# Varying a minibinder against a DUF86 domain-containing protein

The target, a DUF86 domain-containing protein: MDREKIIKILSDIDKYLKDLEGRKIVSLGDLRNLEKYYACSMILFSLLNRVIDLGQEIVISKKFGMPSSYKDIFRLLYERRIVNKKNFEGLKKFVDLRNALSHEYYRADEKKIFDALQEIEQVEKFVSEAKNFLKKN

The starting 92-residue minibinder: MESFEELKAKGEALLARLRAGEISDPAELRRQMYAIFNGLVAFVKARFPGKGEVVDLMKDSADHFQFETEEDFGRVFDNSVLAIELLEEEEQ

Predicted starting complex, target first:
């Protein structure tokens, strides 16, 4: 396990979560402002990439399997009881959003972004469970 | 220099008091938060002299959060404690 890489990933996640909270998106209408829309989209894309990186680092370093997709990373963590069913389902939706955010020709739907923001606690839950797992292993 | 366990206990105690709703002077609270954080940085420097990049990450994080709230301090503190625990495990 590359401990310094994990430390960096966790630090980046917390920074992006704080940056996202600082955008103060409280309604769908807030995302019709293009500056807020692009800031949230960029922060969320970066955050979700680091969430995937955290899951991948655990799966590979602990030899849980060879994931065939980003969603497969979280399936392997679910099978090892590191994340529960609800958290796994939420993380799969975040992978879908990360993929939508990566399209250079199409804007991700503002409603999709807003709905993901309302479920951001699933990211926080995953990070907490990952930290608990790392303390024990 | 304070031990890791003393610094960890101080940070946990401070967070417990803040989450219980204790009213304190914000400037004094921020001083206590930075005192604990700077102790953890000093500990990493002394215990892991080859891990300057971890020290840089810790300082970067504290600069980003500015300890404006107990949640800000809690995130930096928790990650700093975990970083030390992971580095200690690496040496075993």
């Amino acid at each position: 396990m590359d401990r310094e890489k994990i430390i960096k990933i966790l630090s980046d996640i917390d920074k992006y979560l704080k940056d996202l909270e600082g955008r103060k998106i409280v309604s769908l209408g807030d995302l019709r402002n293009l500056e807020k829309y692009y800031a949230c989209s960029m922060i969320l894309f970066s955050l979700l990439n680091r969430v995937i990186d955290l899951g991948q680092e655990i799966v590979i370093s602990k030899k849980f399997g060879m994931p065939s997709s980003y969603k497969d990373i979280f399936r392997l963590l679910y099978e090892r009881r590191i994340v529960n069913k609800k958290n796994f389902e939420g993380l799969k939706k975040f992978v879908d959003l990360r993929n939508a955010l990566s399209h250079e020709y199409y804007r991700a739907d503002e409603k999709k972004i807003f709905d993901a923001l309302q479920e951001i606690e699933q990211v926080e839950k995953f990070v907490s469970e990952a930290k608990n797992f790392l303390k024990k292993n | 220099m304070e031990s890791f366990e003393e610094l960890k206990a101080k940070g946990e105690a401070l967070l417990a008091r803040l989450r219980a709703g204790e009213i304190s002077d914000p400037a004094e609270l921020r001083r206590q938060m930075y005192a604990i954080f700077n102790g953890l940085v000093a500990f990493v420097k002394a215990r892991f002299p080859g891990k300057g990049e971890v020290v840089d990450l810790m300082k970067d994080s504290a600069d980003h959060f500015q300890f404006e709230t107990e949640e800000d301090f809690g995130r930096v503190f928790d990650n700093s404690v975990l970083a030390i625990e992971l580095l200690e495990e690496e040496e075993q």

The site was largely helical. The binder's third and fourth helices lay against the target's stretch from Arg3 to Glu21 and reached across to its Lys131 and Lys135, a surface where charged side chains mingled with hydrophobic ones. All structures and binding effects described here were predicted by computer, not measured in a laboratory.

Each trial was compared with the baseline, the best design up to that point.

## Trial 1: D60Y

Binder Asp60, on helix 3, only grazed target Lys15. Replacing it with tyrosine was predicted to be harmful. The ring settled against Lys15 while binder Phe65 lost its contact there, so the mutation may simply have displaced a neighbour.

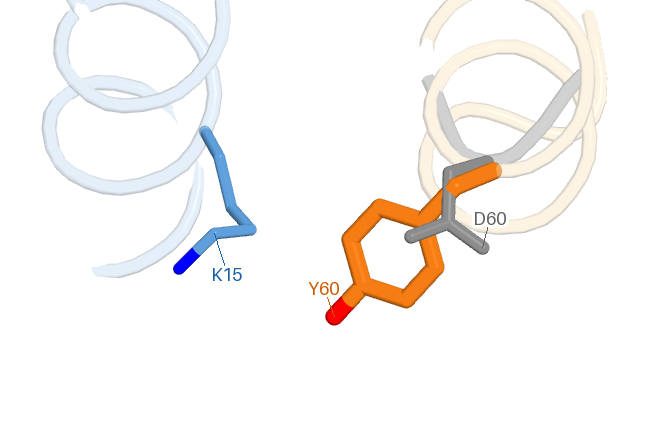
D60Y beside target Lys15, with the old side chain gray, the new one orange and the target blue. Throughout, dashed lines are the polar contacts of just the one model drawn; the discussion ignores those that don't recur across predictions.

## Trial 2: N79S and L82F

On binder helix 4, Asn79 hydrogen-bonded to target Asp14 and Lys131, and Leu82 rested on target Lys131 and Lys135. With both mutated, predicted affinity was higher, and this became the baseline. Ser79 kept the Asp14 bond, while Phe82 added target Leu10 and Leu134 to the lysine contacts. Covering those hydrophobic leucines plausibly helped, although neither mutation was tested alone.

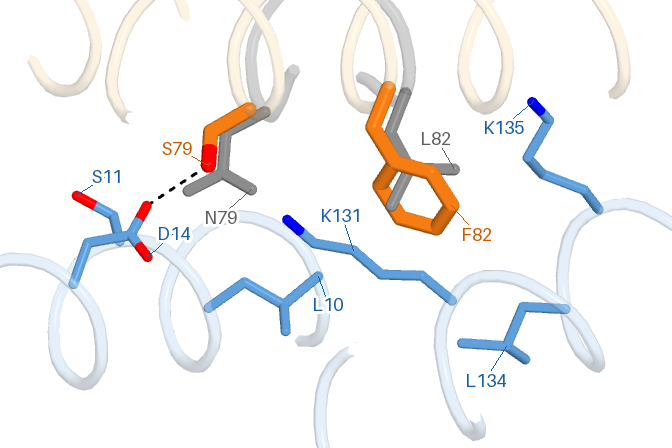
N79S and L82F among target Leu10, Asp14, Lys131, Leu134 and Lys135.

## Trial 3: D60A and F82H

Binder Asp60 now formed a salt bridge with target Lys15, and Phe82 covered the target's leucine patch. Mutating both was predicted to be very harmful. No reliable pose emerged, so new contacts could not be read. Losing the charge pair, placing a polar ring against leucines, or both could have been responsible.

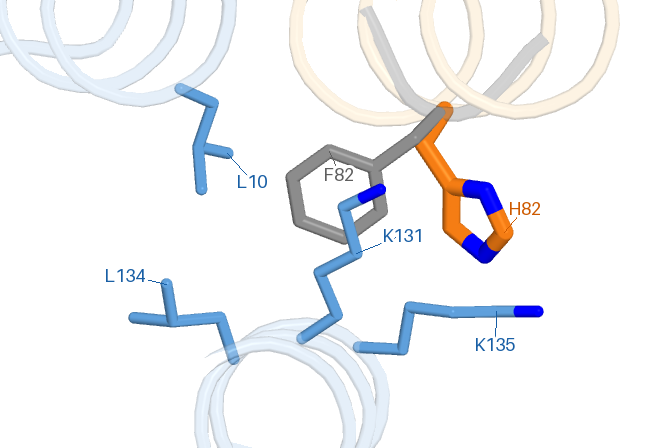
F82H laid onto the earlier design's pose, with target Leu10, Lys131, Leu134 and Lys135.

## Trial 4: F65Y

Phe65, on binder helix 3, lay against target Asp14, Lys15 and Lys18. With a hydroxyl added, the modelled interface deteriorated sharply. Tyr65 hydrogen-bonded to the Asp14 backbone but left Lys15, which also lost its salt bridge to binder Asp60. Accommodating the longer side chain may have cost more than the bond repaid.

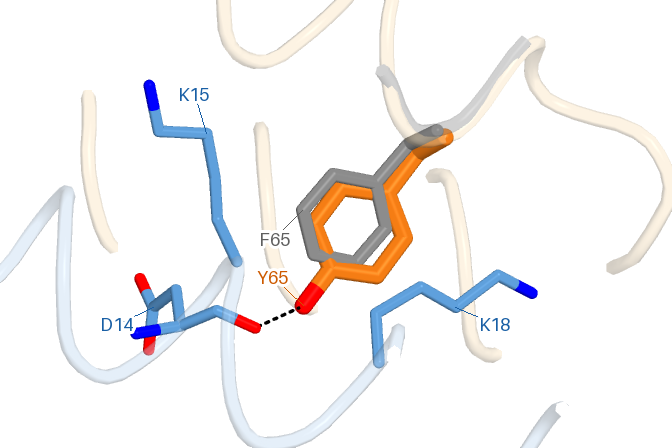
F65Y with target Asp14, Lys15 and Lys18.

## Trial 5: E53L and V54M

On binder helix 3, Glu53 sat near the like charge of target Glu4, and Val54 brushed target Glu4 and Ile7. Predicted affinity was lower for the double mutant. Neither Leu53 nor Met54 held a steady target contact, suggesting that the added hydrophobic surface found nothing to cover.

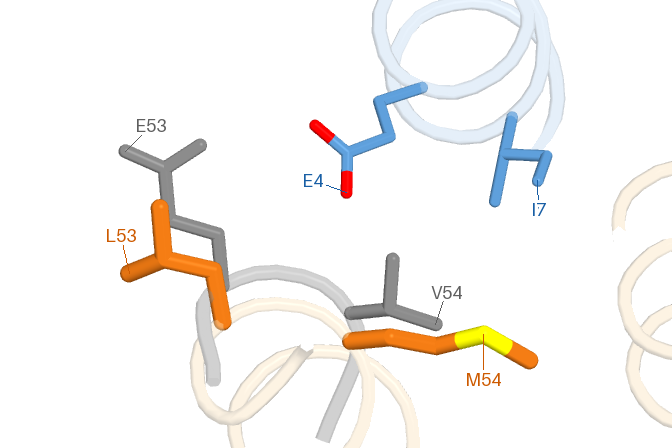
E53L and V54M near target Glu4 and Ile7.

## Trial 6: S61N and F82L

Ser61, on binder helix 3, scarcely reached target Ser11, while Phe82 spanned target Leu10, Lys131, Leu134 and Lys135. Together the mutations gave much lower predicted affinity. Asn61 made only glancing contacts, and Leu82 kept the lysines but lost both leucines. This again pointed to the leucine patch, though Asn61 may have shared the blame.

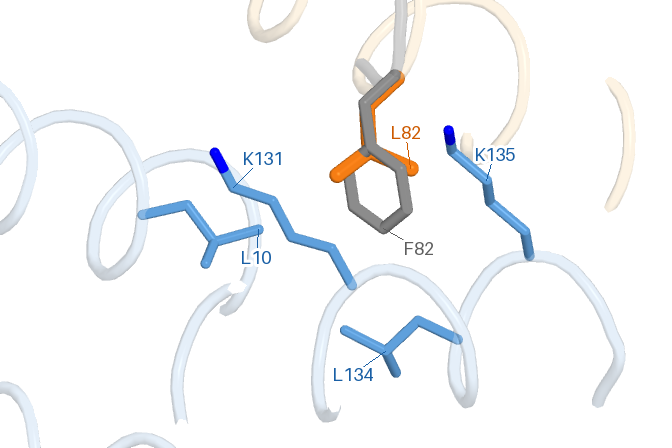
F82L with target Leu10, Lys131, Leu134 and Lys135.

## Trial 7: F65M

Methionine replaced binder Phe65, which still touched target Asp14, Lys15 and Lys18. The modelled interface improved, and the mutation was kept. Met65 contacted Asp14 and Lys18, and that lysine gained a salt bridge with binder Glu68 and packing from binder Asp72. A slim, flexible side chain probably let these charged neighbours settle better than either ring did.

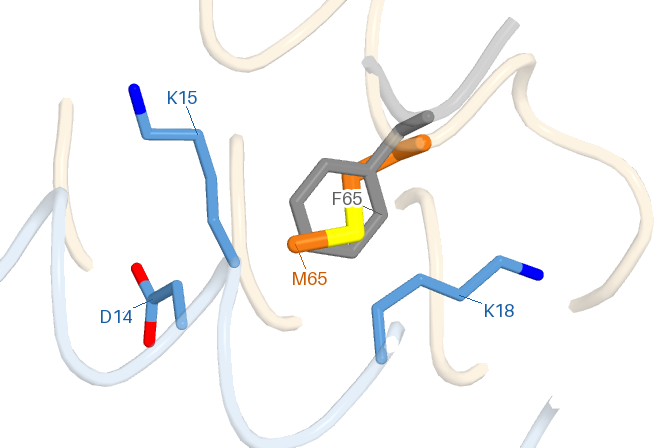
F65M beside target Asp14, Lys15 and Lys18.

## Trial 8: E53K

This mutation reversed the charge of binder Glu53, close to target Glu4. Predicted affinity was essentially unchanged, and the baseline stood. Lys53 hardly touched Glu4 and formed no salt bridge, so the apparent repulsion had probably mattered little.

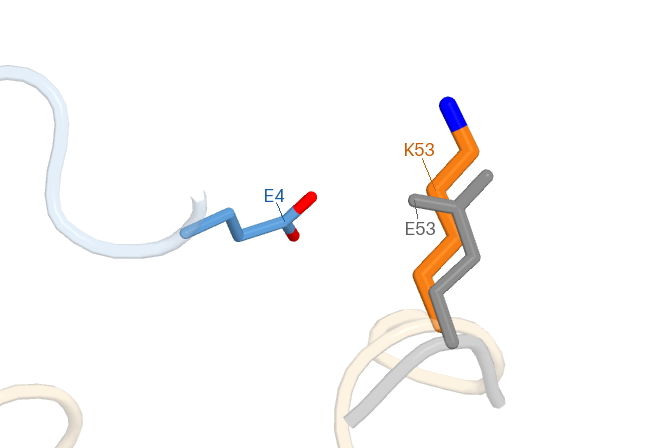
E53K near target Glu4.

## Trial 9: H64Y and L87I

On binder helix 3, His64 touched target Lys15 and Lys18 and hydrogen-bonded to Asp19; on helix 4, Leu87 leaned on target Ile7. The pair of mutations was predicted to be harmless but was not adopted. Tyr64 preserved the histidine's contacts and added packing against Asp19, whereas Ile87 only skimmed target Arg3 and Ile7. Either both positions were tolerant or their effects cancelled.

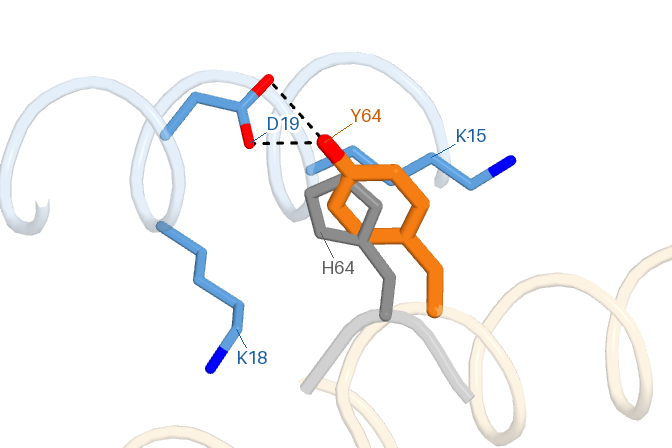
H64Y with target Lys15, Lys18 and Asp19.

## Trial 10: L57I and E71K

Binder Leu57, on helix 3, contacted target Ile7 and Lys8, while Glu71, on helix 4, faced the target's acidic Glu21 and Glu124. The combination was predicted to be helpful and entered the baseline. Ile57 kept the same partners, and Lys71 formed salt bridges with both glutamates. Relief of repulsion was a likely explanation, but a contribution from the isoleucine could not be excluded.

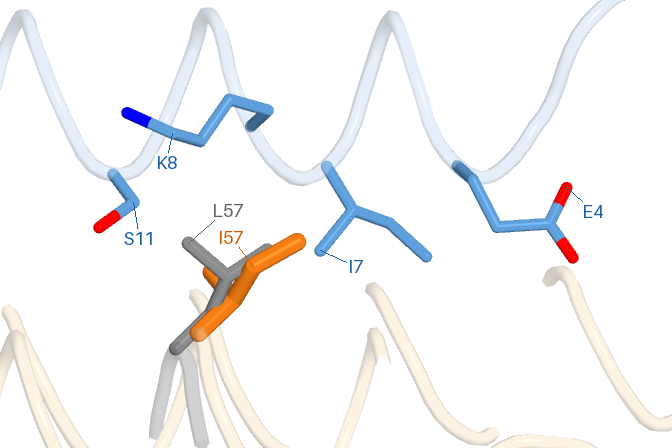
L57I among target Glu4, Ile7, Lys8 and Ser11.

## Trial 11: K71Q

Neutral glutamine replaced binder Lys71, the partner of target Glu21 and Glu124. The modelled interface fared about the same, and lysine stayed. Gln71 merely grazed Glu21, while binder Glu85 gained a salt bridge with target Lys135. Avoiding a negative charge at 71 may thus have mattered more than supplying a positive one.

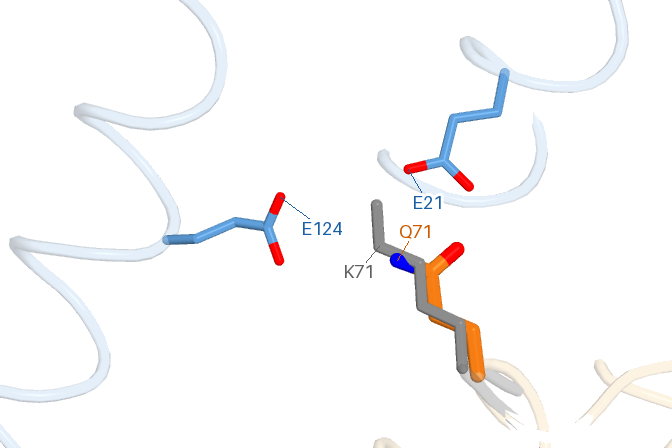
K71Q with target Glu21 and Glu124.

## Trial 12: P26T and M65F

Binder Pro26, on helix 2, had no lasting target contact, and Met65 lay against target Asp14 and Lys18. Mutating both lowered predicted affinity. Thr26 also made no steady contact; Phe65 regained target Lys15, but binder Arg75 lost its packing on Asp14. This agreed with the earlier preference for methionine, though an indirect effect of Thr26 remained possible.

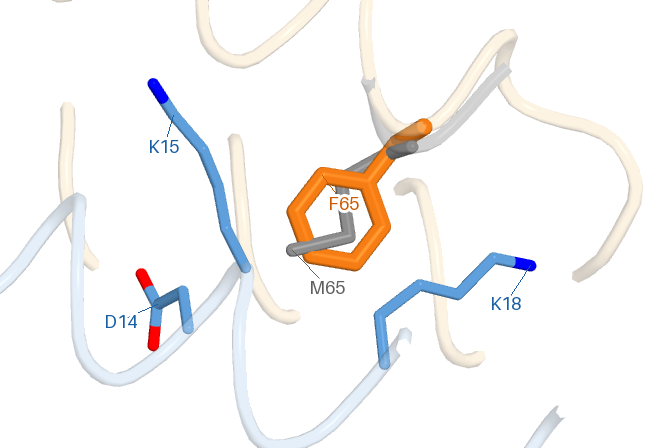
M65F with target Asp14, Lys15 and Lys18.

## Trial 13: K51Q

Lys51, in a binder loop, formed a salt bridge with target Glu4. Glutamine was predicted to be harmless, leaving the baseline unchanged. Gln51 let go of the target, while contacts appeared elsewhere, including binder Glu53 against Glu4. The bridge was perhaps worth little, as is common for ion pairs exposed to water.

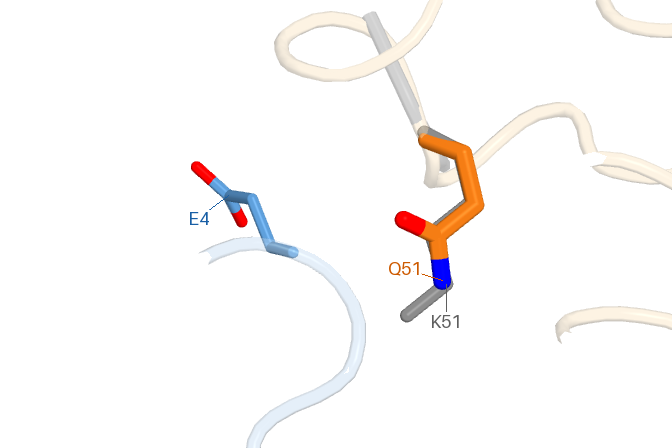
K51Q near target Glu4.

## Trial 14: F82Y

Binder Phe82, seated on target Leu10, Lys131, Leu134 and Lys135, received a hydroxyl. Predicted affinity hardly moved, and phenylalanine was retained. Tyr82 lost Leu134 and hydrogen-bonded to the Lys131 backbone, while binder Ser79 lost a bond it had by then made to that lysine. A six-membered ring reaching Leu10 seemed sufficient.

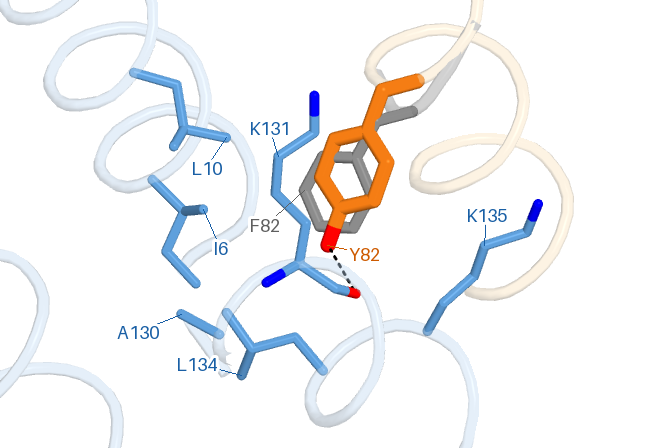
F82Y among target Ile6, Leu10, Ala130, Lys131, Leu134 and Lys135.

## Trial 15: L86F

Leu86, on binder helix 4, rested against target Arg3 and hydrogen-bonded to it through the backbone. Phenylalanine was predicted to be neutral and was not carried forward. It kept those interactions and also reached target Met1, Ile6, Ile7 and Leu134. The contacts did not explain why this broader coverage brought no gain.

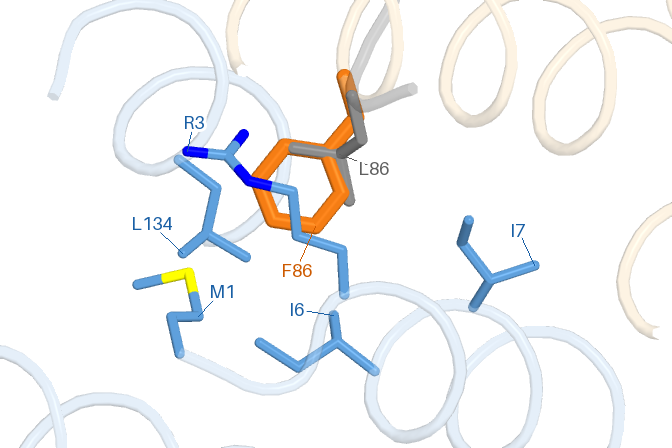
L86F with target Met1, Arg3, Ile6, Ile7 and Leu134.

## Trial 16: K71H and E89D

Binder Lys71 paired with target Glu21 and Glu124, while Glu89, farther along helix 4, brushed target Arg3, Leu134 and Lys135. The double mutant had similar predicted affinity, so the baseline held. His71 only skimmed the glutamates, and Asp89 formed a salt bridge with Arg3. That bridge may have offset the loss, or neither change mattered much.

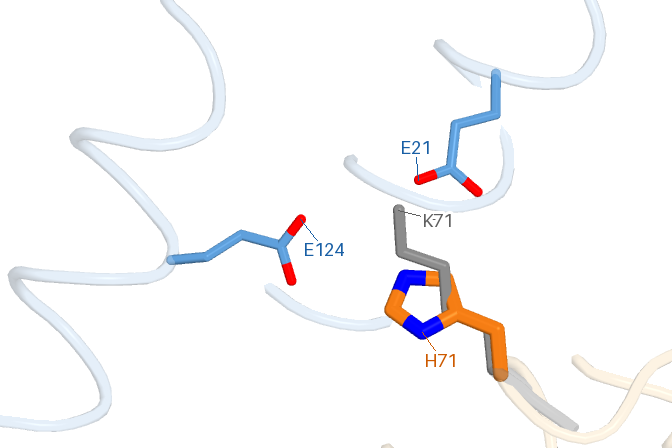
K71H beside target Glu21 and Glu124.

## Trial 17: K71H and L86D

Histidine again replaced binder Lys71 opposite the target glutamates, now with aspartate replacing Leu86 against target Arg3. The modelled interface deteriorated. His71 again lost the bridges, while Asp86 kept the Arg3 contacts and even added a salt bridge. Because K71H had been tolerated alongside E89D, suspicion fell on Asp86, whose charge may have been costly so near the target's hydrophobic residues.

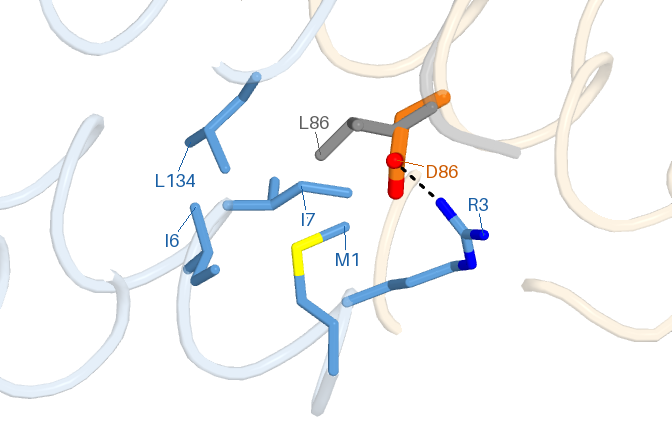
L86D with target Met1, Arg3, Ile6, Ile7 and Leu134.

## The final design

The best design overall came from trial 10: MESFEELKAKGEALLARLRAGEISDPAELRRQMYAIFNGLVAFVKARFPGKGEVVDIMKDSADHMQFETEKDFGRVFDSSVFAIELLEEEEQ

It carried L57I, F65M, E71K, N79S and L82F. Its predicted affinity was far higher than the starting design's, and its interface was modelled with confidence.

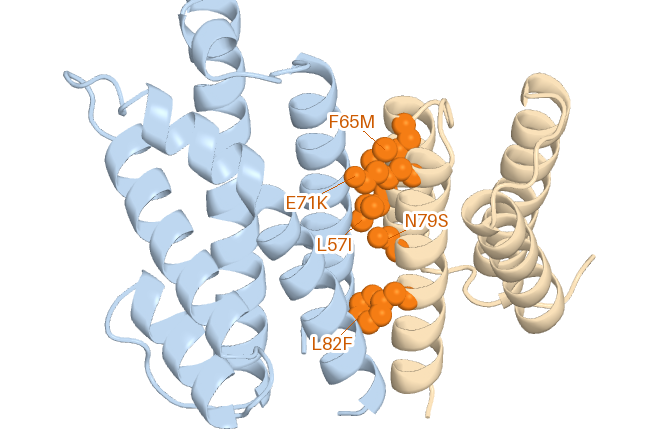
The whole final complex, with the target pale blue, the binder pale orange and side chains that differ from the start as orange spheres.

## What this target wants from a binder

The predictions favored a large aromatic side chain, phenylalanine or tyrosine, at binder position 82, reaching target Leu10. At 65 they favored flexible methionine against target Asp14 and Lys18, ahead of phenylalanine and far ahead of tyrosine. Opposite target Glu21 and Glu124, position 71 accepted lysine or a neutral polar residue, and position 86 accepted hydrophobic leucine or phenylalanine.

Around these, the favored design covered target Ile7 with binder Val54, Ile57 and Ala83. Binder Ser79 and His64 hydrogen-bonded to target Asp14 and Asp19, respectively, and acidic side chains at 60, 68 and 72 met target Lys15 and Lys18.

The predictions argued against tyrosine at 60 or 65. Less certainly, because those mutations came in pairs, they disfavored acids at 71 or 86, leucine or histidine at 82, and extra hydrophobic bulk at 53 and 54. An added hydrogen bond, salt bridge or patch of contact was not by itself enough to raise predicted affinity.